Editing a nanobody against a phage tail terminator protein

The target was a phage tail terminator protein from Candidatus Accumulibacter.

Target sequence: MLGLEPLLRARLAEIPGLTGVYGAPDEVESGSARKVPPCLFVRWGGYHVIERAHGHKSVRVDSRWHVVLVLHNNLDPADGSPARADAATLLDAVLAKLLGWRPGSGYGPLALADEAKPPTYRAGVLRFPIAVTSQLVVSGS

Starting nanobody, numbered sequentially along the chain: QVQLQESGGGLVQPGGSLRLSCAASGSGFSRYILGWYRQPPGKQREWVATILISGRANYADSVKGRFAISRDNAKNTVYLQMNDLKPEDTAVYYCNAFRGNDDSWGQGTQVTVSS

Predicted structure:
Amino acid sequence: MLGLEPLLRARLAEIPGLTGVYGAPDEVESGSARKVPPCLFVRWGGYHVIERAHGHKSVRVDSRWHVVLVLHNNLDPADGSPARADAATLLDAVLAKLLGWRPGSGYGPLALADEAKPPTYRAGVLRFPIAVTSQLVVSGS
Amino acid sequence: QVQLQESGGGLVQPGGSLRLSCAASGSGFSRYILGWYRQPPGKQREWVATILISGRANYADSVKGRFAISRDNAKNTVYLQMNDLKPEDTAVYYCNAFRGNDDSWGQGTQVTVSS
Repeated sequence: MLGLEPLLRARLAEIPGLTGVYGAPDEVESGSARKVPPCLFVRWGGYHVIERAHGHKSVRVDSRWHVVLVLHNNLDPADGSPARADAATLLDAVLAKLLGWRPGSGYGPLALADEAKPPTYRAGVLRFPIAVTSQLVVSGS
Repeated sequence: QVQLQESGGGLVQPGGSLRLSCAASGSGFSRYILGWYRQPPGKQREWVATILISGRANYADSVKGRFAISRDNAKNTVYLQMNDLKPEDTAVYYCNAFRGNDDSWGQGTQVTVSS
């Protein structure tokens, strides 16, 4: 199930204007070795069982992934803020790269999850989470 | 869609300076994230600098402190000021303009740093 992370990171790294695309341990370990915005973090969000078949030898799961855009925020509450334009541009690019994309290796096409967390703001940094899902079949021997 | 053309490349001695320009045609220049990339001889294209719509700039570690990216939305132009040039900076330099699904590249300009 976690084999999708490197595929997601490689796909998202094609987006111009990002300083990097990182995994969840890098985000947690960002103390004194901070990652410079604008960047993406990719984090596994668990799975949900859709279907069990053939005496539980085969399970179809919906694997959830979080993609978090991080950027410096020069918030101006007025419409047309350049920081909001940067966020919109980069988020549009993330969605364009991921929605309907077929990673291969048994992973189904990526879909937008039904619910995403709202953006957060802390220490001059805006975090904008997107949640996507990919279905796969997990089989026992 | 924008079309991009770089200029200002050339031959320069180590320690010298060059200023690259990239002129854009088309609409909506101010809504693009702009960047400079370079391809050294025999190597893959690498990121050099990005300037966001907000005007924030980011640089590759190898050029930080020596290069400066800027944009002039009134002239539809992005610049790369390159100071303290080193032989390692020899490359074809490419301008990039990016907005959502629109990813436009220039044809490139040669920069050669040689004594």

Nothing was measured in a lab: every structure was computed, and each effect was called from how a prediction rated the interface.

The first variant combined L52V and I53K in CDR2, and predicted affinity turned out far lower. In the starting parent, L52 lay against the target's P38 and D86, while I53 touched A85 and D86 and hydrogen-bonded to D86 through its backbone. The variant could not be placed reliably. Shortening one hydrophobic side chain and making its neighbour charged may have spoiled that fit.

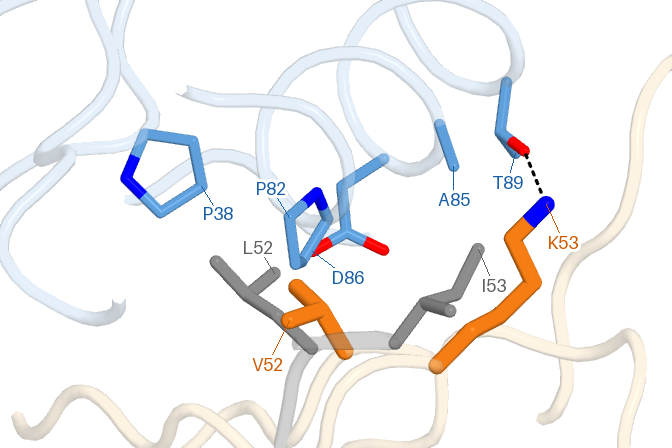
L52V and I53K near target residues P38, A85 and D86, with old side chains gray, new ones orange and the target's residues blue. Each close-up shows one of several predicted models, with close polar atoms joined by dashes; a bond that most other predictions lack is treated as absent in the text.

I33S with G100W seemed to hurt modelled binding badly. I33, in CDR1, had rested on the target's helical T89 and L90, while G100, in CDR3, only grazed T89, D92 and A93. No trustworthy pose emerged, so either the lost hydrophobic contact or the added bulk could have been responsible.

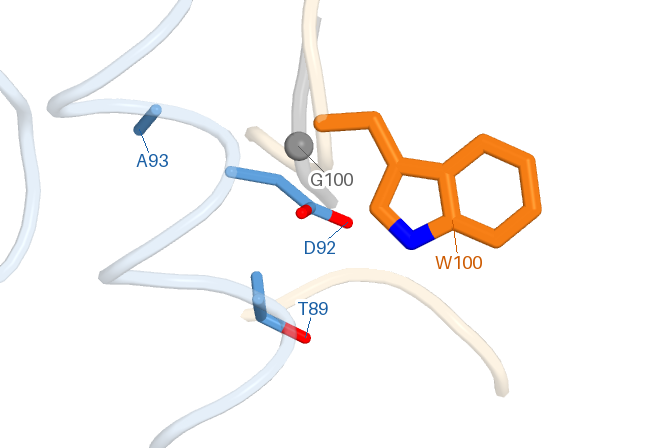
G100W near target residues T89, D92 and A93.

For S54R with F98L, predicted binding went down. S54, in CDR2, had touched the target's P82 and hydrogen-bonded to D86 through both backbone and side chain. F98, in CDR3, had covered the target's I15, P16, T89 and A93. The new pose was uncertain, but arginine would struggle to copy serine's short-range hydrogen bond, even beside an acid.

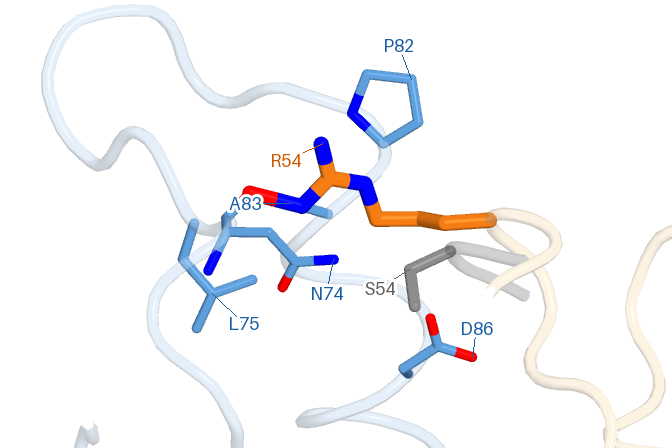
S54R near target residues P82 and D86.

After I53V and N96Y, binding was reduced in the prediction. V53 kept the backbone bond to the target's D86 but lost isoleucine's packing on A85 and D86. In CDR3, Y96 settled against the target's P16, which asparagine had hardly reached. The loss may have outweighed that gain.

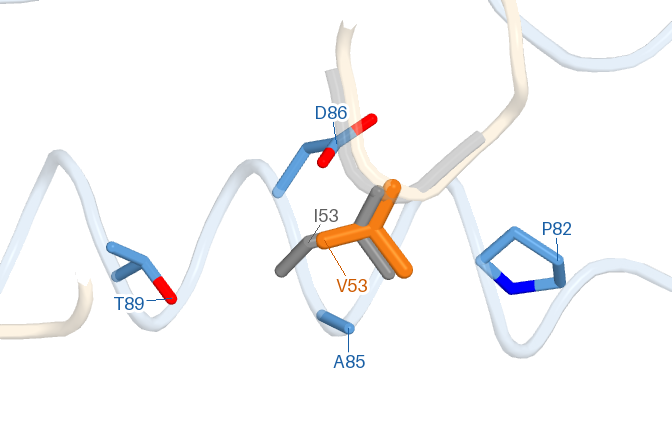
I53V near target residues A85 and D86.

With F98L and R99G, the complex was predicted to form more readily, and this variant became the parent. L98 kept the target's P16, T89 and A93 but let go of I15, and position 99 only brushed T89 before and after. These contacts did not explain the gain, although glycine may have let CDR3 settle differently. The result did point to S54R as the likelier problem in the earlier pairing with F98L.

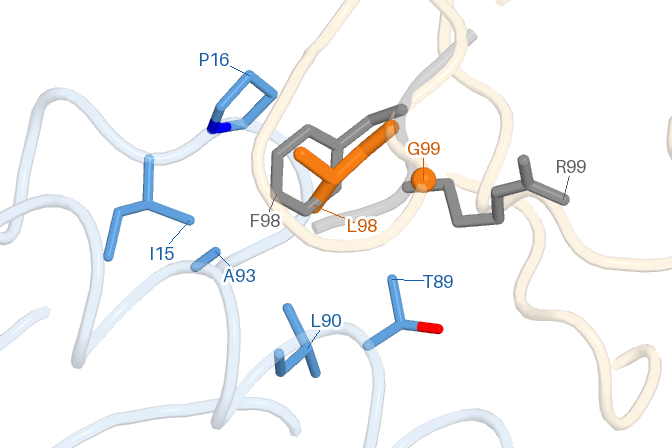
F98L and R99G near target residues I15, P16, T89 and A93.

Predicted affinity following I53V and D103T came out lower. In CDR3, T103 sat on the target's P16 as aspartate had. V53 held on to D86 but again lost A85, suggesting that isoleucine's extra carbon mattered for reaching this target helix.

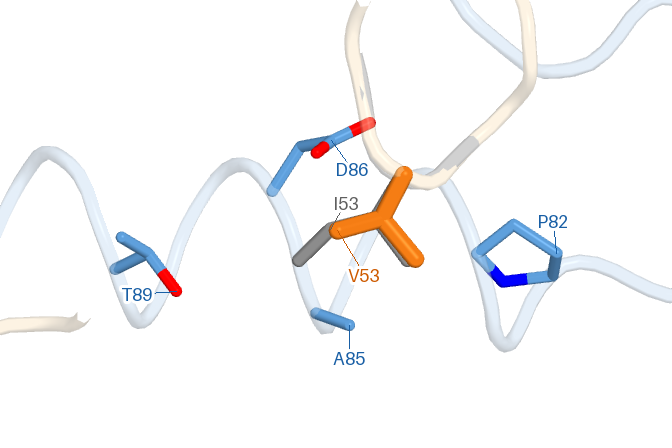
I53V beside target residues P82, A85, D86 and T89.

T50N with I53V looked very damaging to computed binding. T50, in CDR2, had lain against the target's G17, and I53 against A85 and D86. With no dependable pose, the new contacts were unknown, though both edits removed a methyl group from the interface.

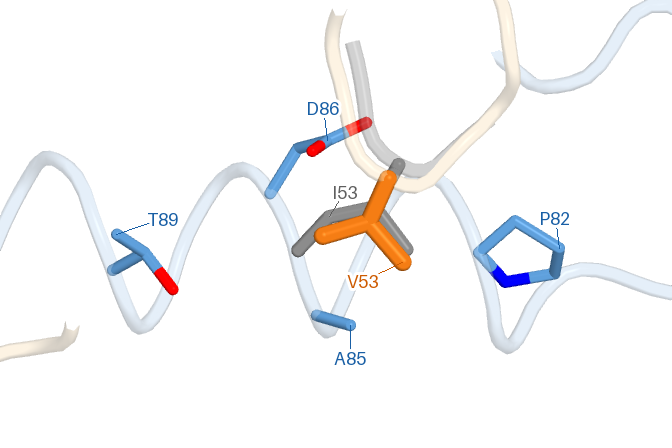
I53V with target residues A85, D86 and T89.

For T50V with L98F, the predicted direction was downward. V50 scarcely met the target's G17, where threonine had packed. F98 regained the target's I15, but the binder's N96 lost the packing it had in the parent on P16. The larger ring may have shifted CDR3, so an added contact was not necessarily a net gain.

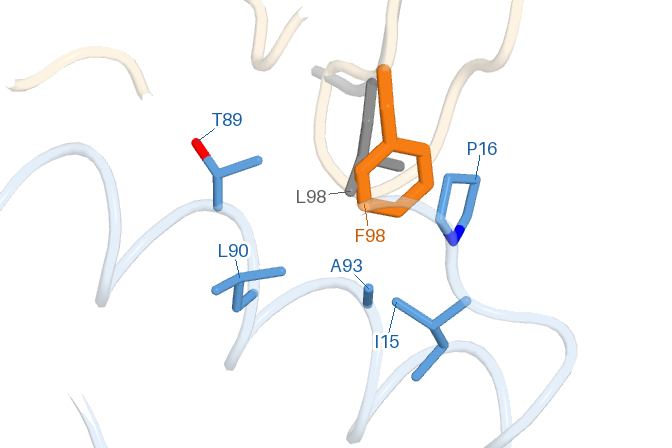
L98F near target residues I15, P16, T89 and A93.

Modelled binding after T50N and R56Q was reduced. N50 replaced packing on the target's G17 with a hydrogen bond to its backbone. In CDR2, R56 had leaned on the target's H72 and hydrogen-bonded to N74, whereas Q56 only skimmed P37 and H72. One new hydrogen bond apparently did not repay those losses.

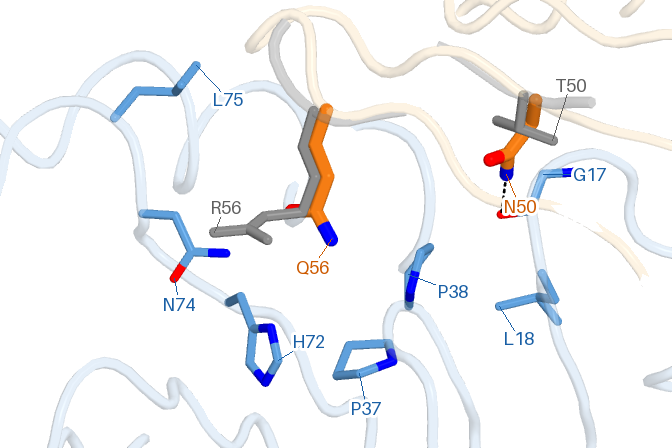
T50N and R56Q near target residues G17, P37, H72 and N74.

Upon I33M and S54F, the complex was expected to form far less readily. The parent's contacts, from I33 to the target's T89 and L90 and from S54 to P82 and D86, gave way to an unreliable pose. Phenylalanine has no hydroxyl to offer D86, and flexible methionine may have fitted less snugly than isoleucine.

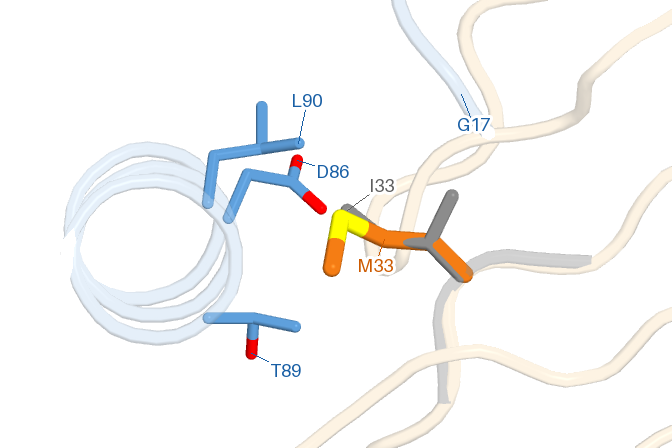
I33M, laid onto the parent's pose, near target residues T89 and L90.

Predicted affinity following R31K and N101T was about unchanged, and the parent stayed. In CDR1, lysine kept arginine's charge and its faint contact with the target's T89. In CDR3, threonine lay on the target's A96 as asparagine had. Both positions seemed tolerant of such mild swaps.

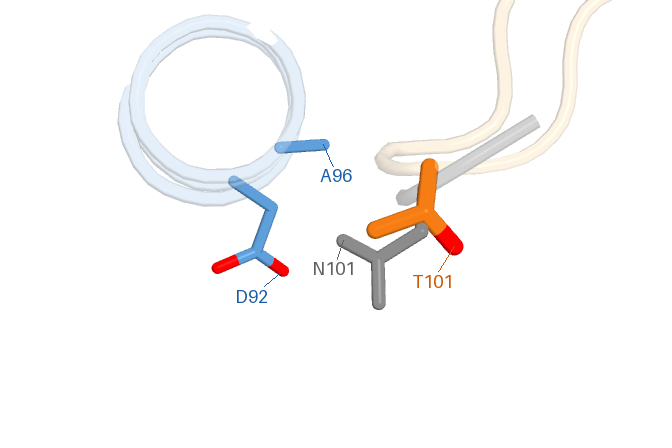
N101T near target residues D92 and A96.

L52A with I53L appeared to weaken modelled binding severely, and the nanobody found no convincing placement. Alanine was probably too short to span the target's P38 and D86 as L52 had. Leucine, though the same size as I53, branches differently and may have sat poorly on A85 and D86.

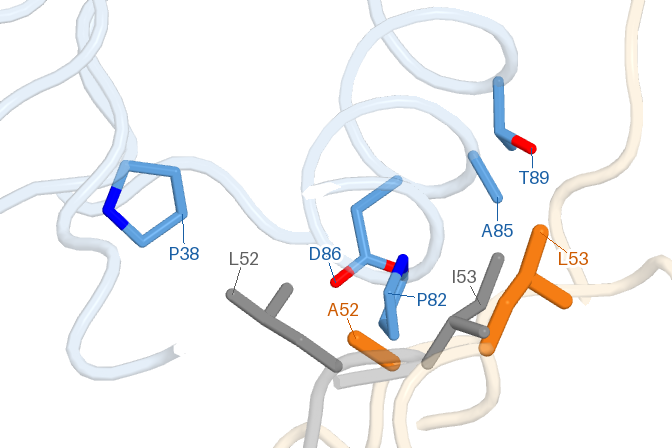
L52A and I53L near target residues P38, A85 and D86.

With T50S and L52E, predicted binding dropped steeply. S50 retained only a glancing contact with the target's G17. E52 still lay on P38 and D86, but brought its negative charge close to that target aspartate, making repulsion a likely contributor. The binder's N58 also lost its hydrogen bond to the backbone of the target's P37.

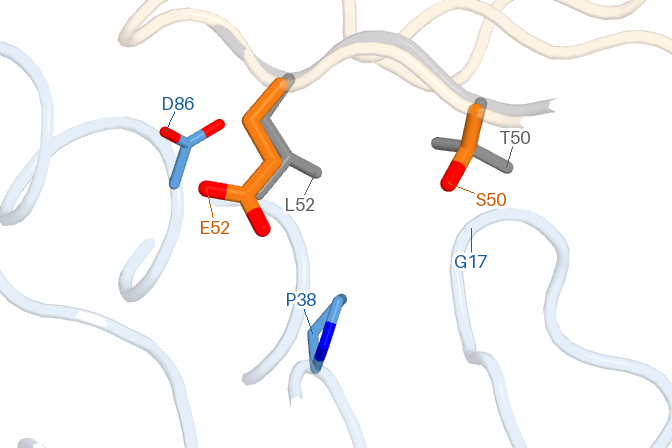
T50S and L52E near target residues G17, P38 and D86.

After R56E and G100Y, computed binding improved, giving a new parent. E56 gave up arginine's hydrogen bond to the target's N74 but made one to H72 while still packing on it, a sensible pairing since histidine can donate to a carboxylate. Y100 laid its ring on the target's D92, which glycine had only grazed. Either edit could have supplied the gain, which came even though the binder's N58 lost its bond to the target's P37.

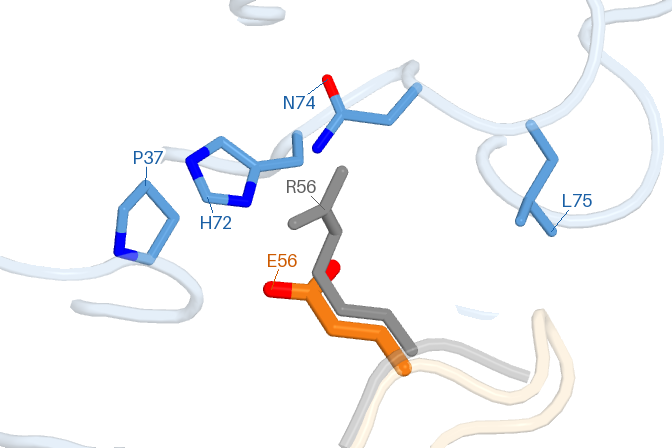
R56E near target residues H72 and N74.

Upon N58V and L98F, the complex was predicted to form less readily. In CDR2, V58 kept asparagine's contact with the target's T19 and added P38. F98 again reached the target's I15, and again a CDR3 neighbour, this time D103, lost its packing on P16. That repeated pattern cast suspicion on the phenylalanine.

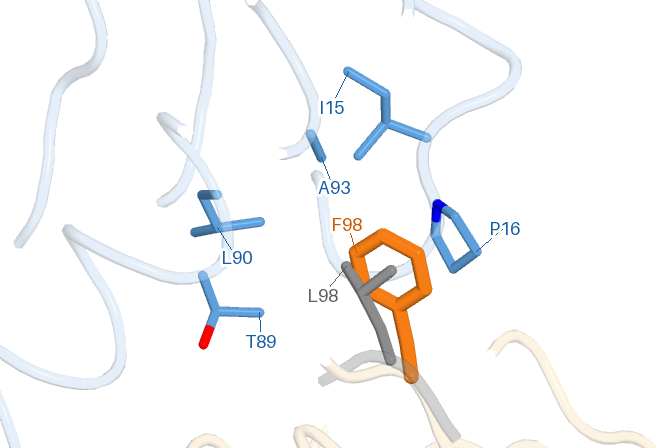
L98F among target residues I15, P16, T89 and A93.

Predicted affinity following T50L and N58V turned out higher, and the variant replaced the parent. Where threonine had packed only on the target's G17, L50 reached G17, L18 and P38. V58 traded asparagine's packing on T19 for light contact with the target's T19, V36, P37 and P38. Leucine plausibly had the length to fill a largely nonpolar space that serine, valine and asparagine had not, although its effect was never separated from that of N58V.

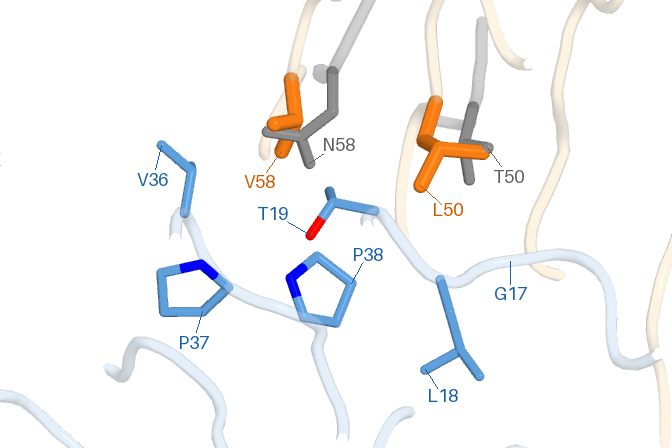
T50L and N58V near target residues G17, L18, T19 and P38.

That variant was the best overall, carrying T50L, R56E, N58V, F98L, R99G and G100Y. Its predicted binding was far better than the starting nanobody's, and its interface was modelled with confidence.

Final sequence: QVQLQESGGGLVQPGGSLRLSCAASGSGFSRYILGWYRQPPGKQREWVALILISGEAVYADSVKGRFAISRDNAKNTVYLQMNDLKPEDTAVYYCNALGYNDDSWGQGTQVTVSS

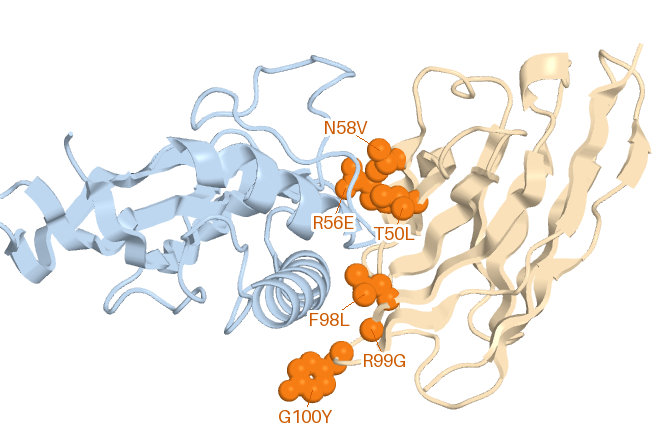
The whole final complex, with the target pale blue, the binder pale orange and the side chains that differ from the start as orange spheres.

So what did this target want? Edits always came in pairs, so the lessons for single positions were inferences. Around the target's helix at P82 to L90, the predictions favored keeping the binder's I33, L52, I53 and S54: closely fitting aliphatic side chains, plus a small hydroxyl to bond with D86. Every variant that altered one of these fared worse.

Along the target's P16 to T19 loop and nearby P38, the predictions favored hydrophobic cover from L50 and L98, with valine acceptable at 58. The binder's framework residues Y37, W47 and W105, along with N96 and D103, also lined that loop, with Y37 hydrogen-bonding to the backbone of the target's G17. Elsewhere, the favored design offered a hydrogen-bond acceptor, E56, to the target's H72 and an aromatic ring, Y100, to D92, with glycine at 99.

The predictions argued against an acid at binder position 52 beside the target's D86, shorter side chains at 52 or 53, bulk at 54, small or polar residues in place of leucine at 50, and a return to phenylalanine at 98.